# Substitutions in a nanobody against an ASCH domain-containing protein

## The starting design

We began with a nanobody (VHH) of 120 residues that sat against its target, an ASCH domain-containing protein, using all three CDR loops and part of its framework. All structures and binding effects here were model predictions, and experiments might show something different.

The target: MPNKAYTLRFSKVNRDSWNAIRLGAKKIETRAATVRYREIRAGDTLAFVCGRTRFKKRARRVRIFPTVASLLRTYRVTDINPYLSSAKELRAKYDSFSKYREKIRRHGLIAIELKE

The starting nanobody: EVQLVESGGGLVQAGGSLRLSCAASGFTFSKYHMYWYRQAPGKEREWVAAIYTDGRTNYADSVKGRFTISRDNSKNTVYLQMNSLKPEDTAVYYCNVVLMKGPFSHSSYWGQGTQVTVSS

Modelled complex:
């Protein structure tokens, strides 16, 4: 199903992560792998939205992981968030999102490697 | 106060080399990842390279194999060695650090930039 488009929204407090994607420093986006995100495939278009601004990237590779631990066996913390240094910091970042610990427990994580 | 001061830019012929430096102060340098970005006229700023606190590096595809980022924690300085320069590398180059003040709070700091001009 080529050329599907998905919107990935960022709150104001996460503008630094949105900017890191926009400027190229963050090459991998992760989300709790809820139903709407599990359909994302390589080649799909992703609109990254923060406030009134948006940009697009393409999905290069998509992987699903049952846990944060399994995600971190494949990716380093800095691959996921270039400003963090430890698994503890990454888990704290996920916990800052509403009910995200439980969402990850139920659905796992989707990791989306990005390209232009 | 956090300060980042870039130097080493200039005019160079295509195929040439330059080494940029970024002197950092006002924070515990060794505890933070350091970044280079660049901005060409009329374009958005783009990430170029990262060096992490454990010494690992990462590069934009456009510069892999030509640019090398390094750091010297004893001098609070990050470097960008640029080889095989091309006209499309012409830009203002910026040093960057993001200080984490908690899971919800970040402060991004930038230098004033150093101009690199590559003539064909």

Numbering runs sequentially along each chain and follows no antibody scheme.

From CDR1, the binder's H33 and Y35 met the target loop running from P82 to S85. From CDR3, V98 and M100 rested on that same loop, while F104 reached target S96 and H106 hydrogen-bonded to target D16. In CDR2, Y52 and R56 contacted target T78. The framework covered another patch, where E44 formed a salt bridge with target R22, Y37 lay against target L23, and W47 made a backbone hydrogen bond to L23.

A script chose the substitutions. Each mutant was built from, and compared with, the best design so far, which I'll call the parent.

## Y35→W

With Y35→W in CDR1, computed binding went down sharply. The tyrosine had lain against target P82 and Y83 and hydrogen-bonded to the P82 backbone. With tryptophan there, the nanobody could not be placed reliably, so we had no new contacts to inspect. The double ring was probably too large for the space. The starting design remained the parent.

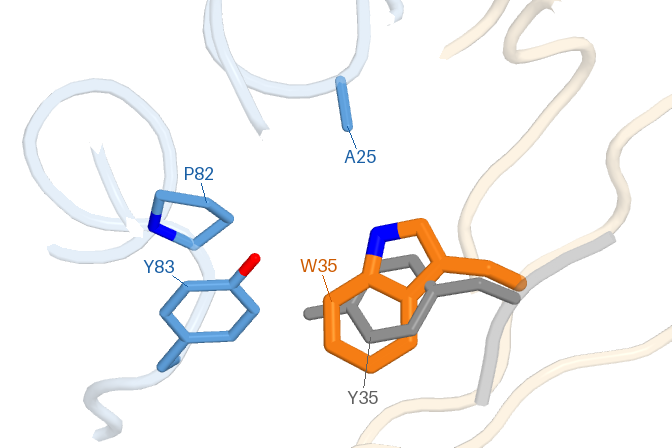
Y35→W near target A25, P82 and Y83, with the old side chain in gray, the new one in orange and target residues in blue. Each close-up shows one of several predicted models, with close polar atoms joined by dashes; some don't hold up in repeat predictions, and the text doesn't count them.

## H106→S

The CDR3 mutant H106→S was superior by the score. Histidine had both pressed against target D16 and hydrogen-bonded to it, whereas serine kept only the hydrogen bond. A small hydroxyl group may have satisfied the carboxylate with less crowding than a ring. Elsewhere, binder E44 settled against target R22, and the backbone of binder Y59 lost its hydrogen bond to target K27. This mutant became the parent.

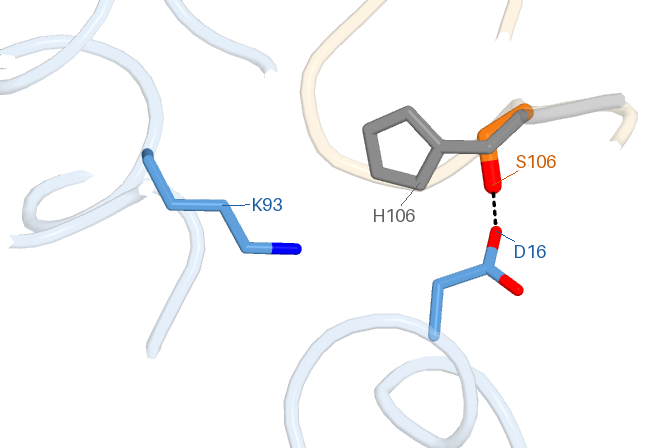
H106→S with target D16 and K93.

## H33→F/Y35→V/M100→F

Together, H33→F/Y35→V/M100→F proved far inferior by the score. Binder H33 had hydrogen-bonded to target S85 and the L84 backbone. Phenylalanine, with no polar group to offer, lay against target A25, P82 and Y83 instead. Valine at 35 kept none of the tyrosine's contacts, and position 100 moved from target Y83 to L84 and E89.

The whole nanobody shifted, giving up the salt bridge from its E44 to target R22 and forming one from its D54 to target R76. Losing the CDR1 hold on the target loop was a plausible cause, though no single substitution could be blamed. None was kept.

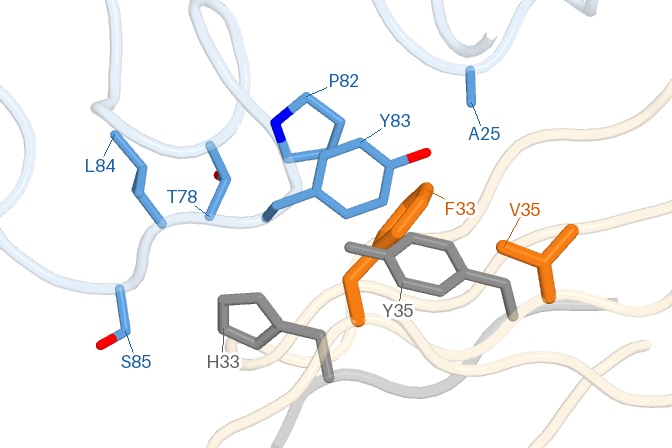
H33→F/Y35→V among target A25, T78, P82, Y83, L84 and S85.

## Y35→I/Y59→R/M100→I

Computed binding held about level with Y35→I/Y59→R/M100→I. Isoleucine at 35 still touched target Y83 but lost both the packing and the hydrogen bond at P82. Isoleucine at 100 reached target L84 as well as Y83. Framework Y59 had only grazed target K27, and arginine found no lasting partner. Losses and gains may have cancelled, or each may have been small. The parent stayed as it was.

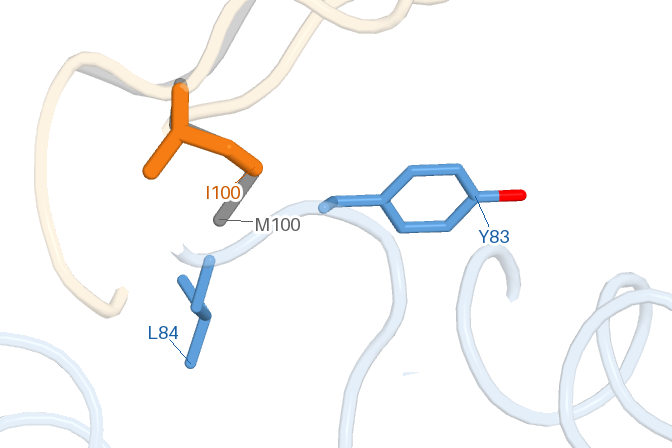
M100→I beside target Y83 and L84.

## F104→R

F104→R, in CDR3, sent computed binding up. Phenylalanine had rested on target S96 alone. Arginine kept that contact, extended to target V13 and added a hydrogen bond to the S96 backbone. My reading is that a long, flexible side chain with a polar tip suited this partly polar surface better than a rigid hydrophobic ring. R104 was carried forward alongside S106.

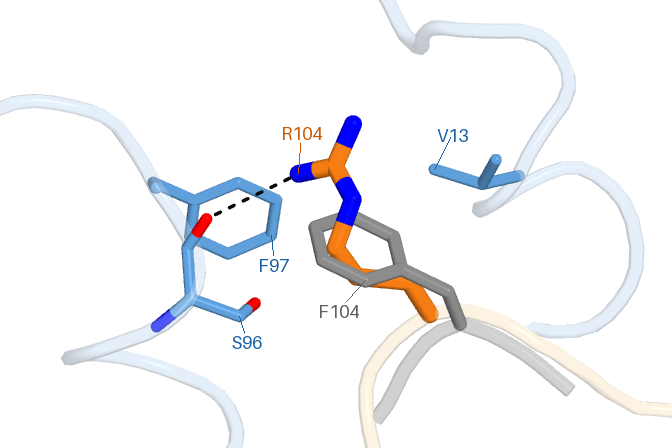
F104→R with target V13, S96 and F97.

## S107→Y

S107→Y made no appreciable difference to the score. This CDR3 serine had only brushed target D16, and the much larger tyrosine did no more. The extra bulk bought no new interface, and the parent kept its serine.

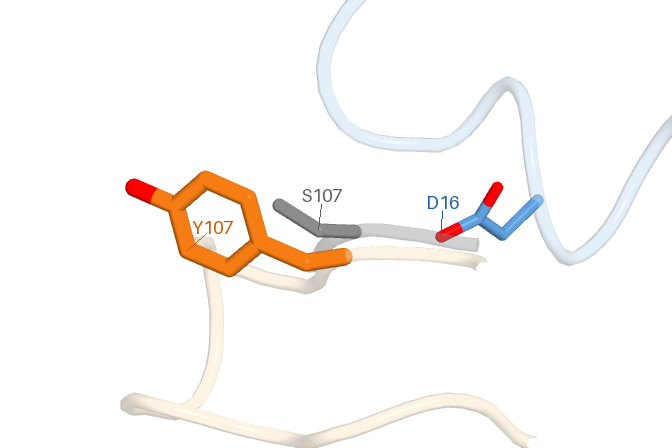
S107→Y and target D16.

## H33→N/Y35→F/M100→I

The mutant H33→N/Y35→F/M100→I came out superior by the score. Histidine at 33 had spread over target T78, Y83 and S85, with hydrogen bonds to S85 and the L84 backbone. The smaller asparagine instead bonded to the backbones of both P82 and L84. Phenylalanine at 35 kept the ring against target P82 and Y83 but, lacking a hydroxyl, gave up the bond to P82. Isoleucine at 100 covered target Y83 and L84, as methionine had in this parent.

Notice that the hydrogen bond to target P82 passed from binder position 35 to position 33. An amide can both donate and accept, which suits an exposed stretch of backbone, so the two CDR1 substitutions may have complemented each other. The gain belonged to the set, and all three entered the parent.

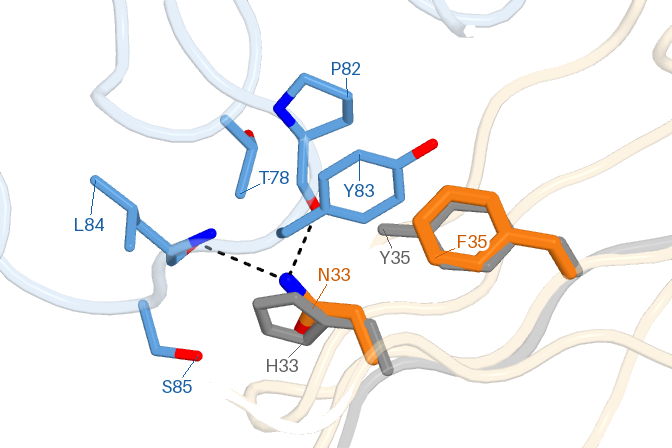
H33→N/Y35→F with target T78, P82, Y83, L84 and S85.

## S107→N

After S107→N, computed binding was essentially unchanged. Asparagine offered more hydrogen-bonding groups than serine, yet it too made only glancing contact with target D16. It was not adopted.

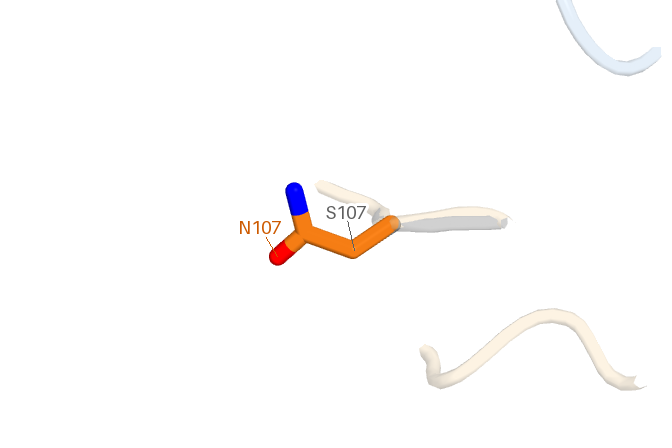
S107→N, with no target residue near enough to draw.

## T53→V/S106→R/S107→A

Computed binding went down steeply for T53→V/S106→R/S107→A. In CDR2, T53 had hydrogen-bonded to target S85, which valine, similar in shape but without the hydroxyl, could not do. Alanine at 107 lost the faint contact with target D16. Arginine at 106 replaced serine's hydrogen bond with a salt bridge to D16 and bonded to the backbone of target V13, but it also brought its positive charge close to target K93. The backbone hydrogen bond from binder P103 to K93 disappeared.

So a new salt bridge did not guarantee a gain. Repulsion, crowding or the lost bond at position 53 could each have outweighed it, and the parent was retained.

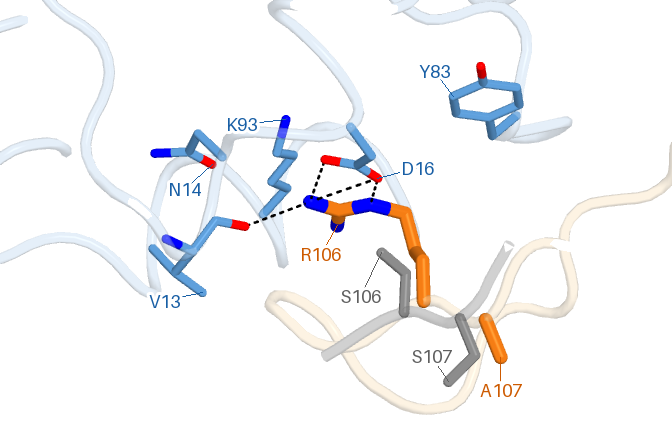
S106→R/S107→A with target V13, N14, D16, Y83 and K93.

## S107→F

S107→F scored about even with the parent. Like serine, tyrosine and asparagine before it, phenylalanine only skimmed target D16, which suggested that this position lay at the rim of the interface. Serine stayed.

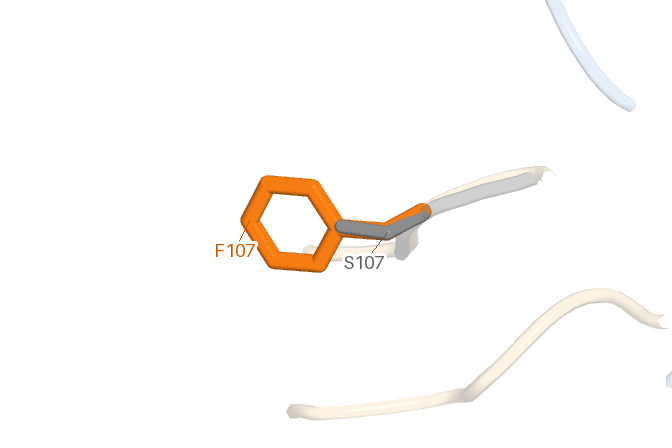
S107→F, without any target residue in drawing range.

## K31→T

The score hardly moved with K31→T in CDR1. Neither lysine nor threonine made a persistent contact with the target, so removing the charge apparently altered nothing that the interface relied on. The substitution was left behind.

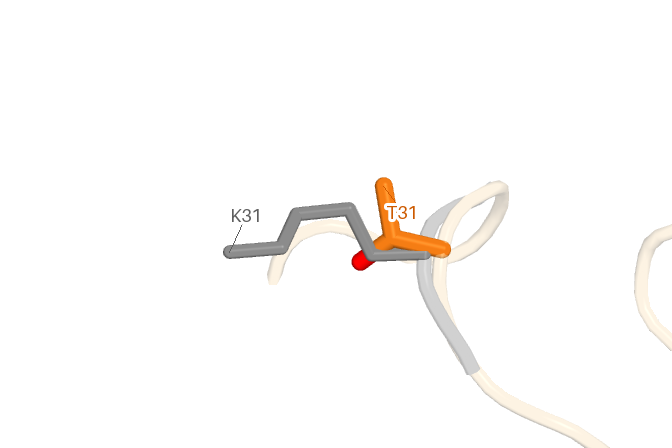
K31→T, with no target residue close enough to appear.

## I100→M

The reversion I100→M left computed binding about where it was. Both the branched isoleucine and the flexible methionine lay against target Y83 and L84. This isolated one part of H33→N/Y35→F/M100→I and implied that its gain had come mainly from the CDR1 pair. The parent kept I100.

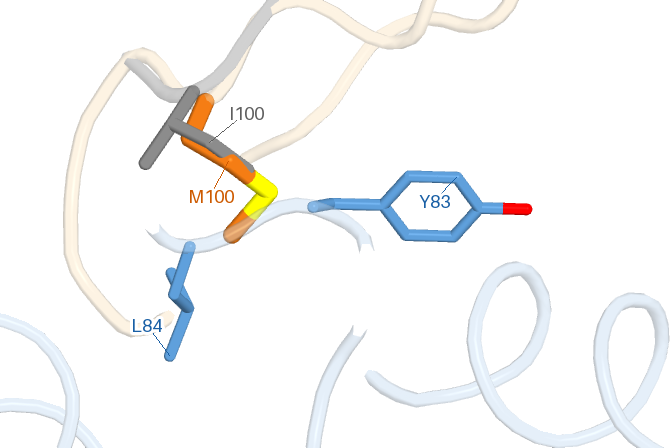
I100→M next to target Y83 and L84.

## F35→Y/V98→A/S106→G

By the score, F35→Y/V98→A/S106→G was greatly inferior. In the parent, F35 had rested on target P82 and Y83, V98 had touched target Y83, and S106 had bonded to target D16. The mutant gave no trustworthy arrangement of the complex, so new contacts could not explain the result. Trimming two contacting side chains may have weakened two patches at once, and the restored hydroxyl might have competed with binder N33. The mutant was discarded.

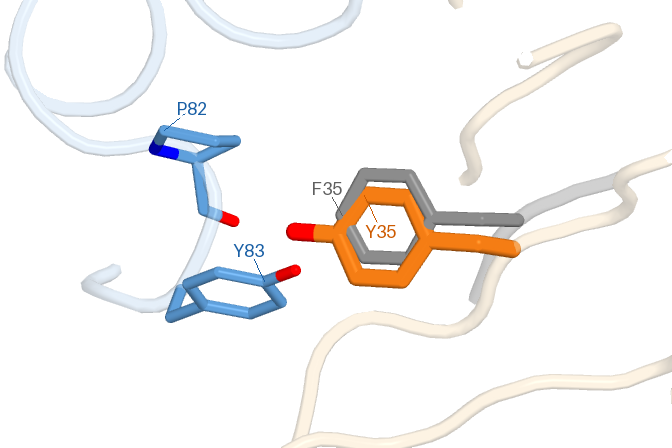
F35→Y with target P82 and Y83.

## V98→M

With V98→M in CDR3, computed binding went down. Methionine kept valine's contact with target Y83 and also reached D16. Around it, binder I100 came off target Y83 and binder E44 stopped packing against target R22 and L23, although binder W47 and R104 picked up target K27 and V13, respectively. The longer side chain seemed to disturb a fit that compact valine allowed. V98 remained.

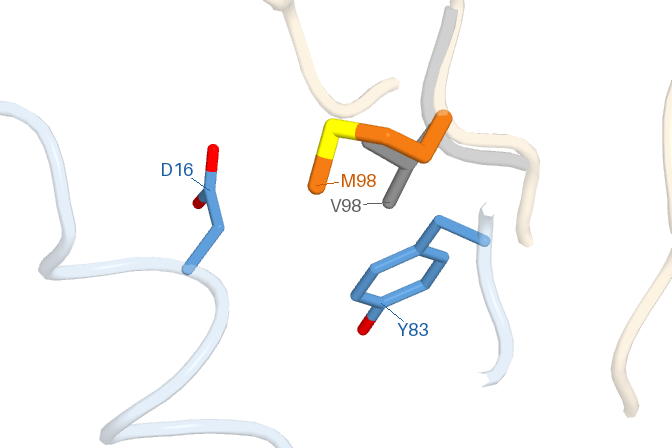
V98→M near target D16 and Y83.

## S108→T

S108→T was roughly neutral by the score. Serine at this CDR3 position had been in marginal contact with target D16, and adding a methyl group left that contact marginal. The parent did not change.

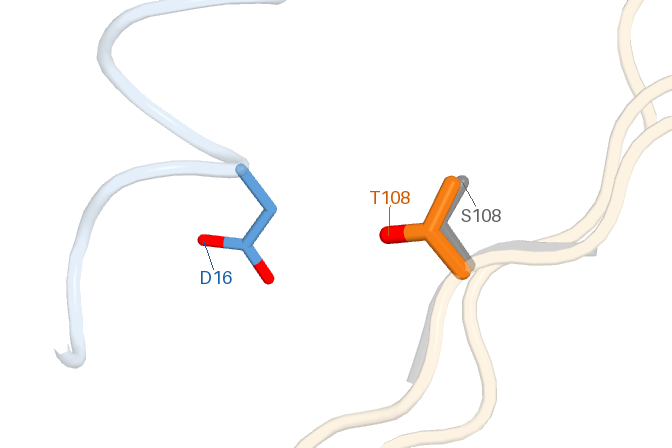
S108→T and target D16.

## R104→H

The R104→H mutant was inferior by the score. In this parent, arginine lay along target S96 and F97. Histidine touched S96 and hydrogen-bonded to its backbone, but missed F97. A bond to S96 was therefore unlikely to be the whole of arginine's advantage. Reach offered a better explanation, since neither histidine nor phenylalanine had extended past S96 to target V13 or F97. Arginine was kept.

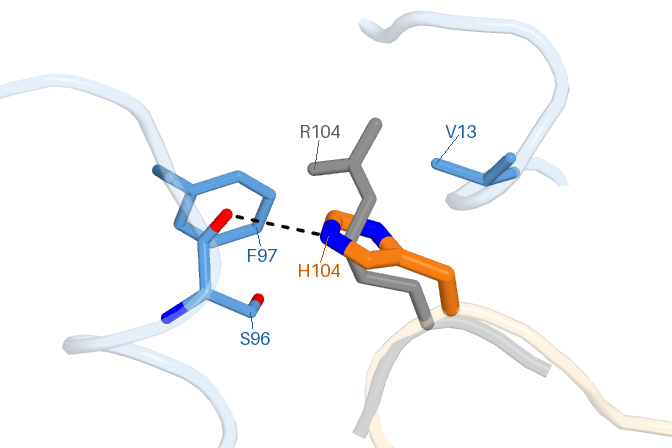
R104→H beside target V13, S96 and F97.

## N33→L

N33→L drove computed binding far down. Asparagine had bonded to the backbones of target P82 and L84, and with leucine no dependable binding position emerged. The two side chains are broadly alike in shape, but leucine cannot form those hydrogen bonds, so the polar amide was probably what mattered. N33 stayed in the parent.

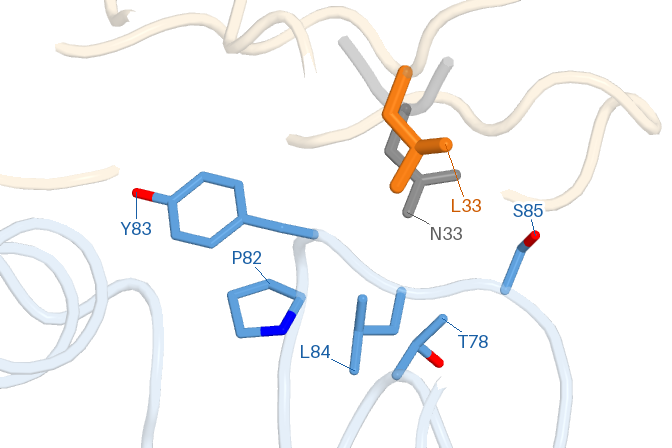
N33→L among target T78, P82, Y83, L84 and S85.

## S106→D

Computed binding went down when S106→D was introduced. Serine's hydrogen bond to target D16 gave way to two negative charges side by side, and a new salt bridge with target K93 apparently failed to compensate. This mirrored the arginine at 106: with an acid and a base both nearby on the target, either charge met one of its own kind. The parent kept serine.

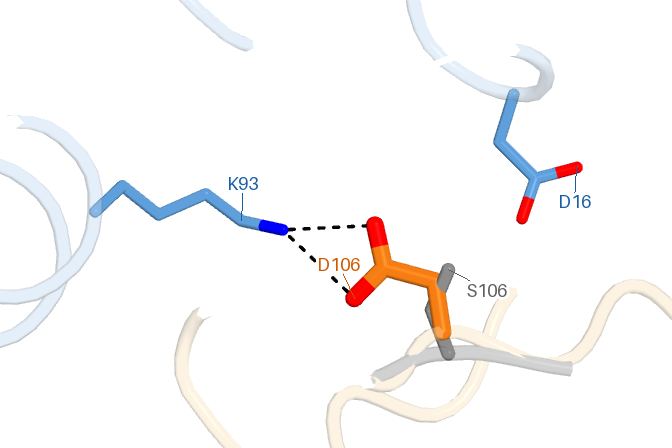
S106→D with target D16 and K93.

## F35→Y/P103→G/R104→F

The combination F35→Y/P103→G/R104→F was far inferior by the score. Tyrosine at 35 kept the ring contacts and regained its bond to the target P82 backbone, while binder N33 lost its bond to target L84. Proline at 103 had sat against target A92 and S96, with a backbone hydrogen bond to K93, and glycine retained none of this. Phenylalanine at 104 took over the backbone bond and touched target K93 and S96, but not F97.

Exchanging rigid proline for glycine may also have loosened CDR3, although the three effects could not be separated. None of these substitutions was carried forward.

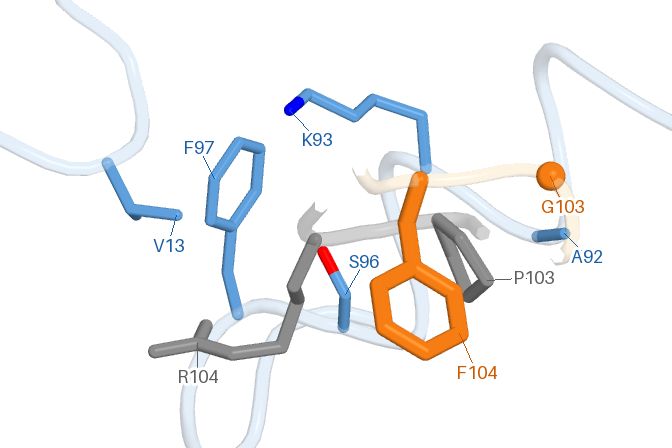
P103→G/R104→F with target V13, A92, K93, S96 and F97.

## The final design: H33→N/Y35→F/M100→I/F104→R/H106→S

The best design overall carried these five substitutions. It was far superior to the start by the score, and its interface was predicted with confidence.

The final nanobody: EVQLVESGGGLVQAGGSLRLSCAASGFTFSKYNMFWYRQAPGKEREWVAAIYTDGRTNYADSVKGRFTISRDNSKNTVYLQMNSLKPEDTAVYYCNVVLIKGPRSSSSYWGQGTQVTVSS

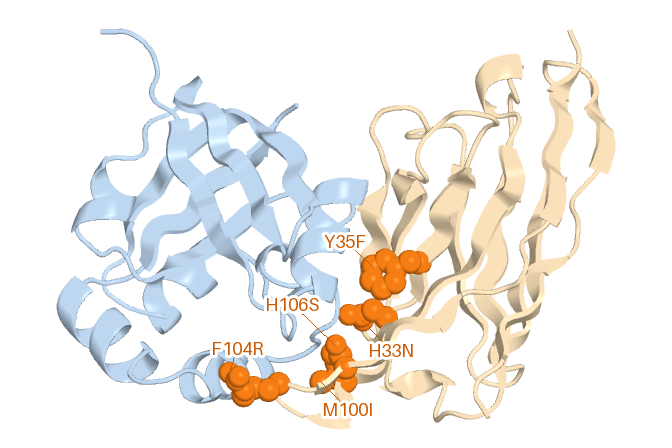
The whole final complex, with the target in pale blue, the binder in pale orange and the side chains that differ from the start as orange spheres.

## What the predictions favored

Let me close with what this target asked of a binder. At the target loop from P82 to S85, the predictions favored hydrogen bonds to the backbone surrounded by well-fitted hydrophobic groups. On the binder, that meant asparagine at 33 paired with phenylalanine at 35, compact valine at 98, and either isoleucine or methionine at 100.

Further along CDR3, they favored a long arginine at 104, lying over target S96 and F97, and a small, neutral hydrogen-bonding residue at 106, facing target D16. Binder T53 and P103 looked worth preserving, though they were changed only in combinations. The framework contacts from Y37, E44 and W47 to target residues R22 through A25 were also part of the final interface, as were those from Y52 and R56 to target T78, but none was tested directly.

The substitutions to avoid, by these predictions, were a hydrophobic residue at binder position 33, tryptophan at 35, a longer side chain at 98, a ring at 104 and a charge at 106. At positions 31, 107 and 108, which made little or no contact with the target, nothing that was tried alone appreciably moved computed binding.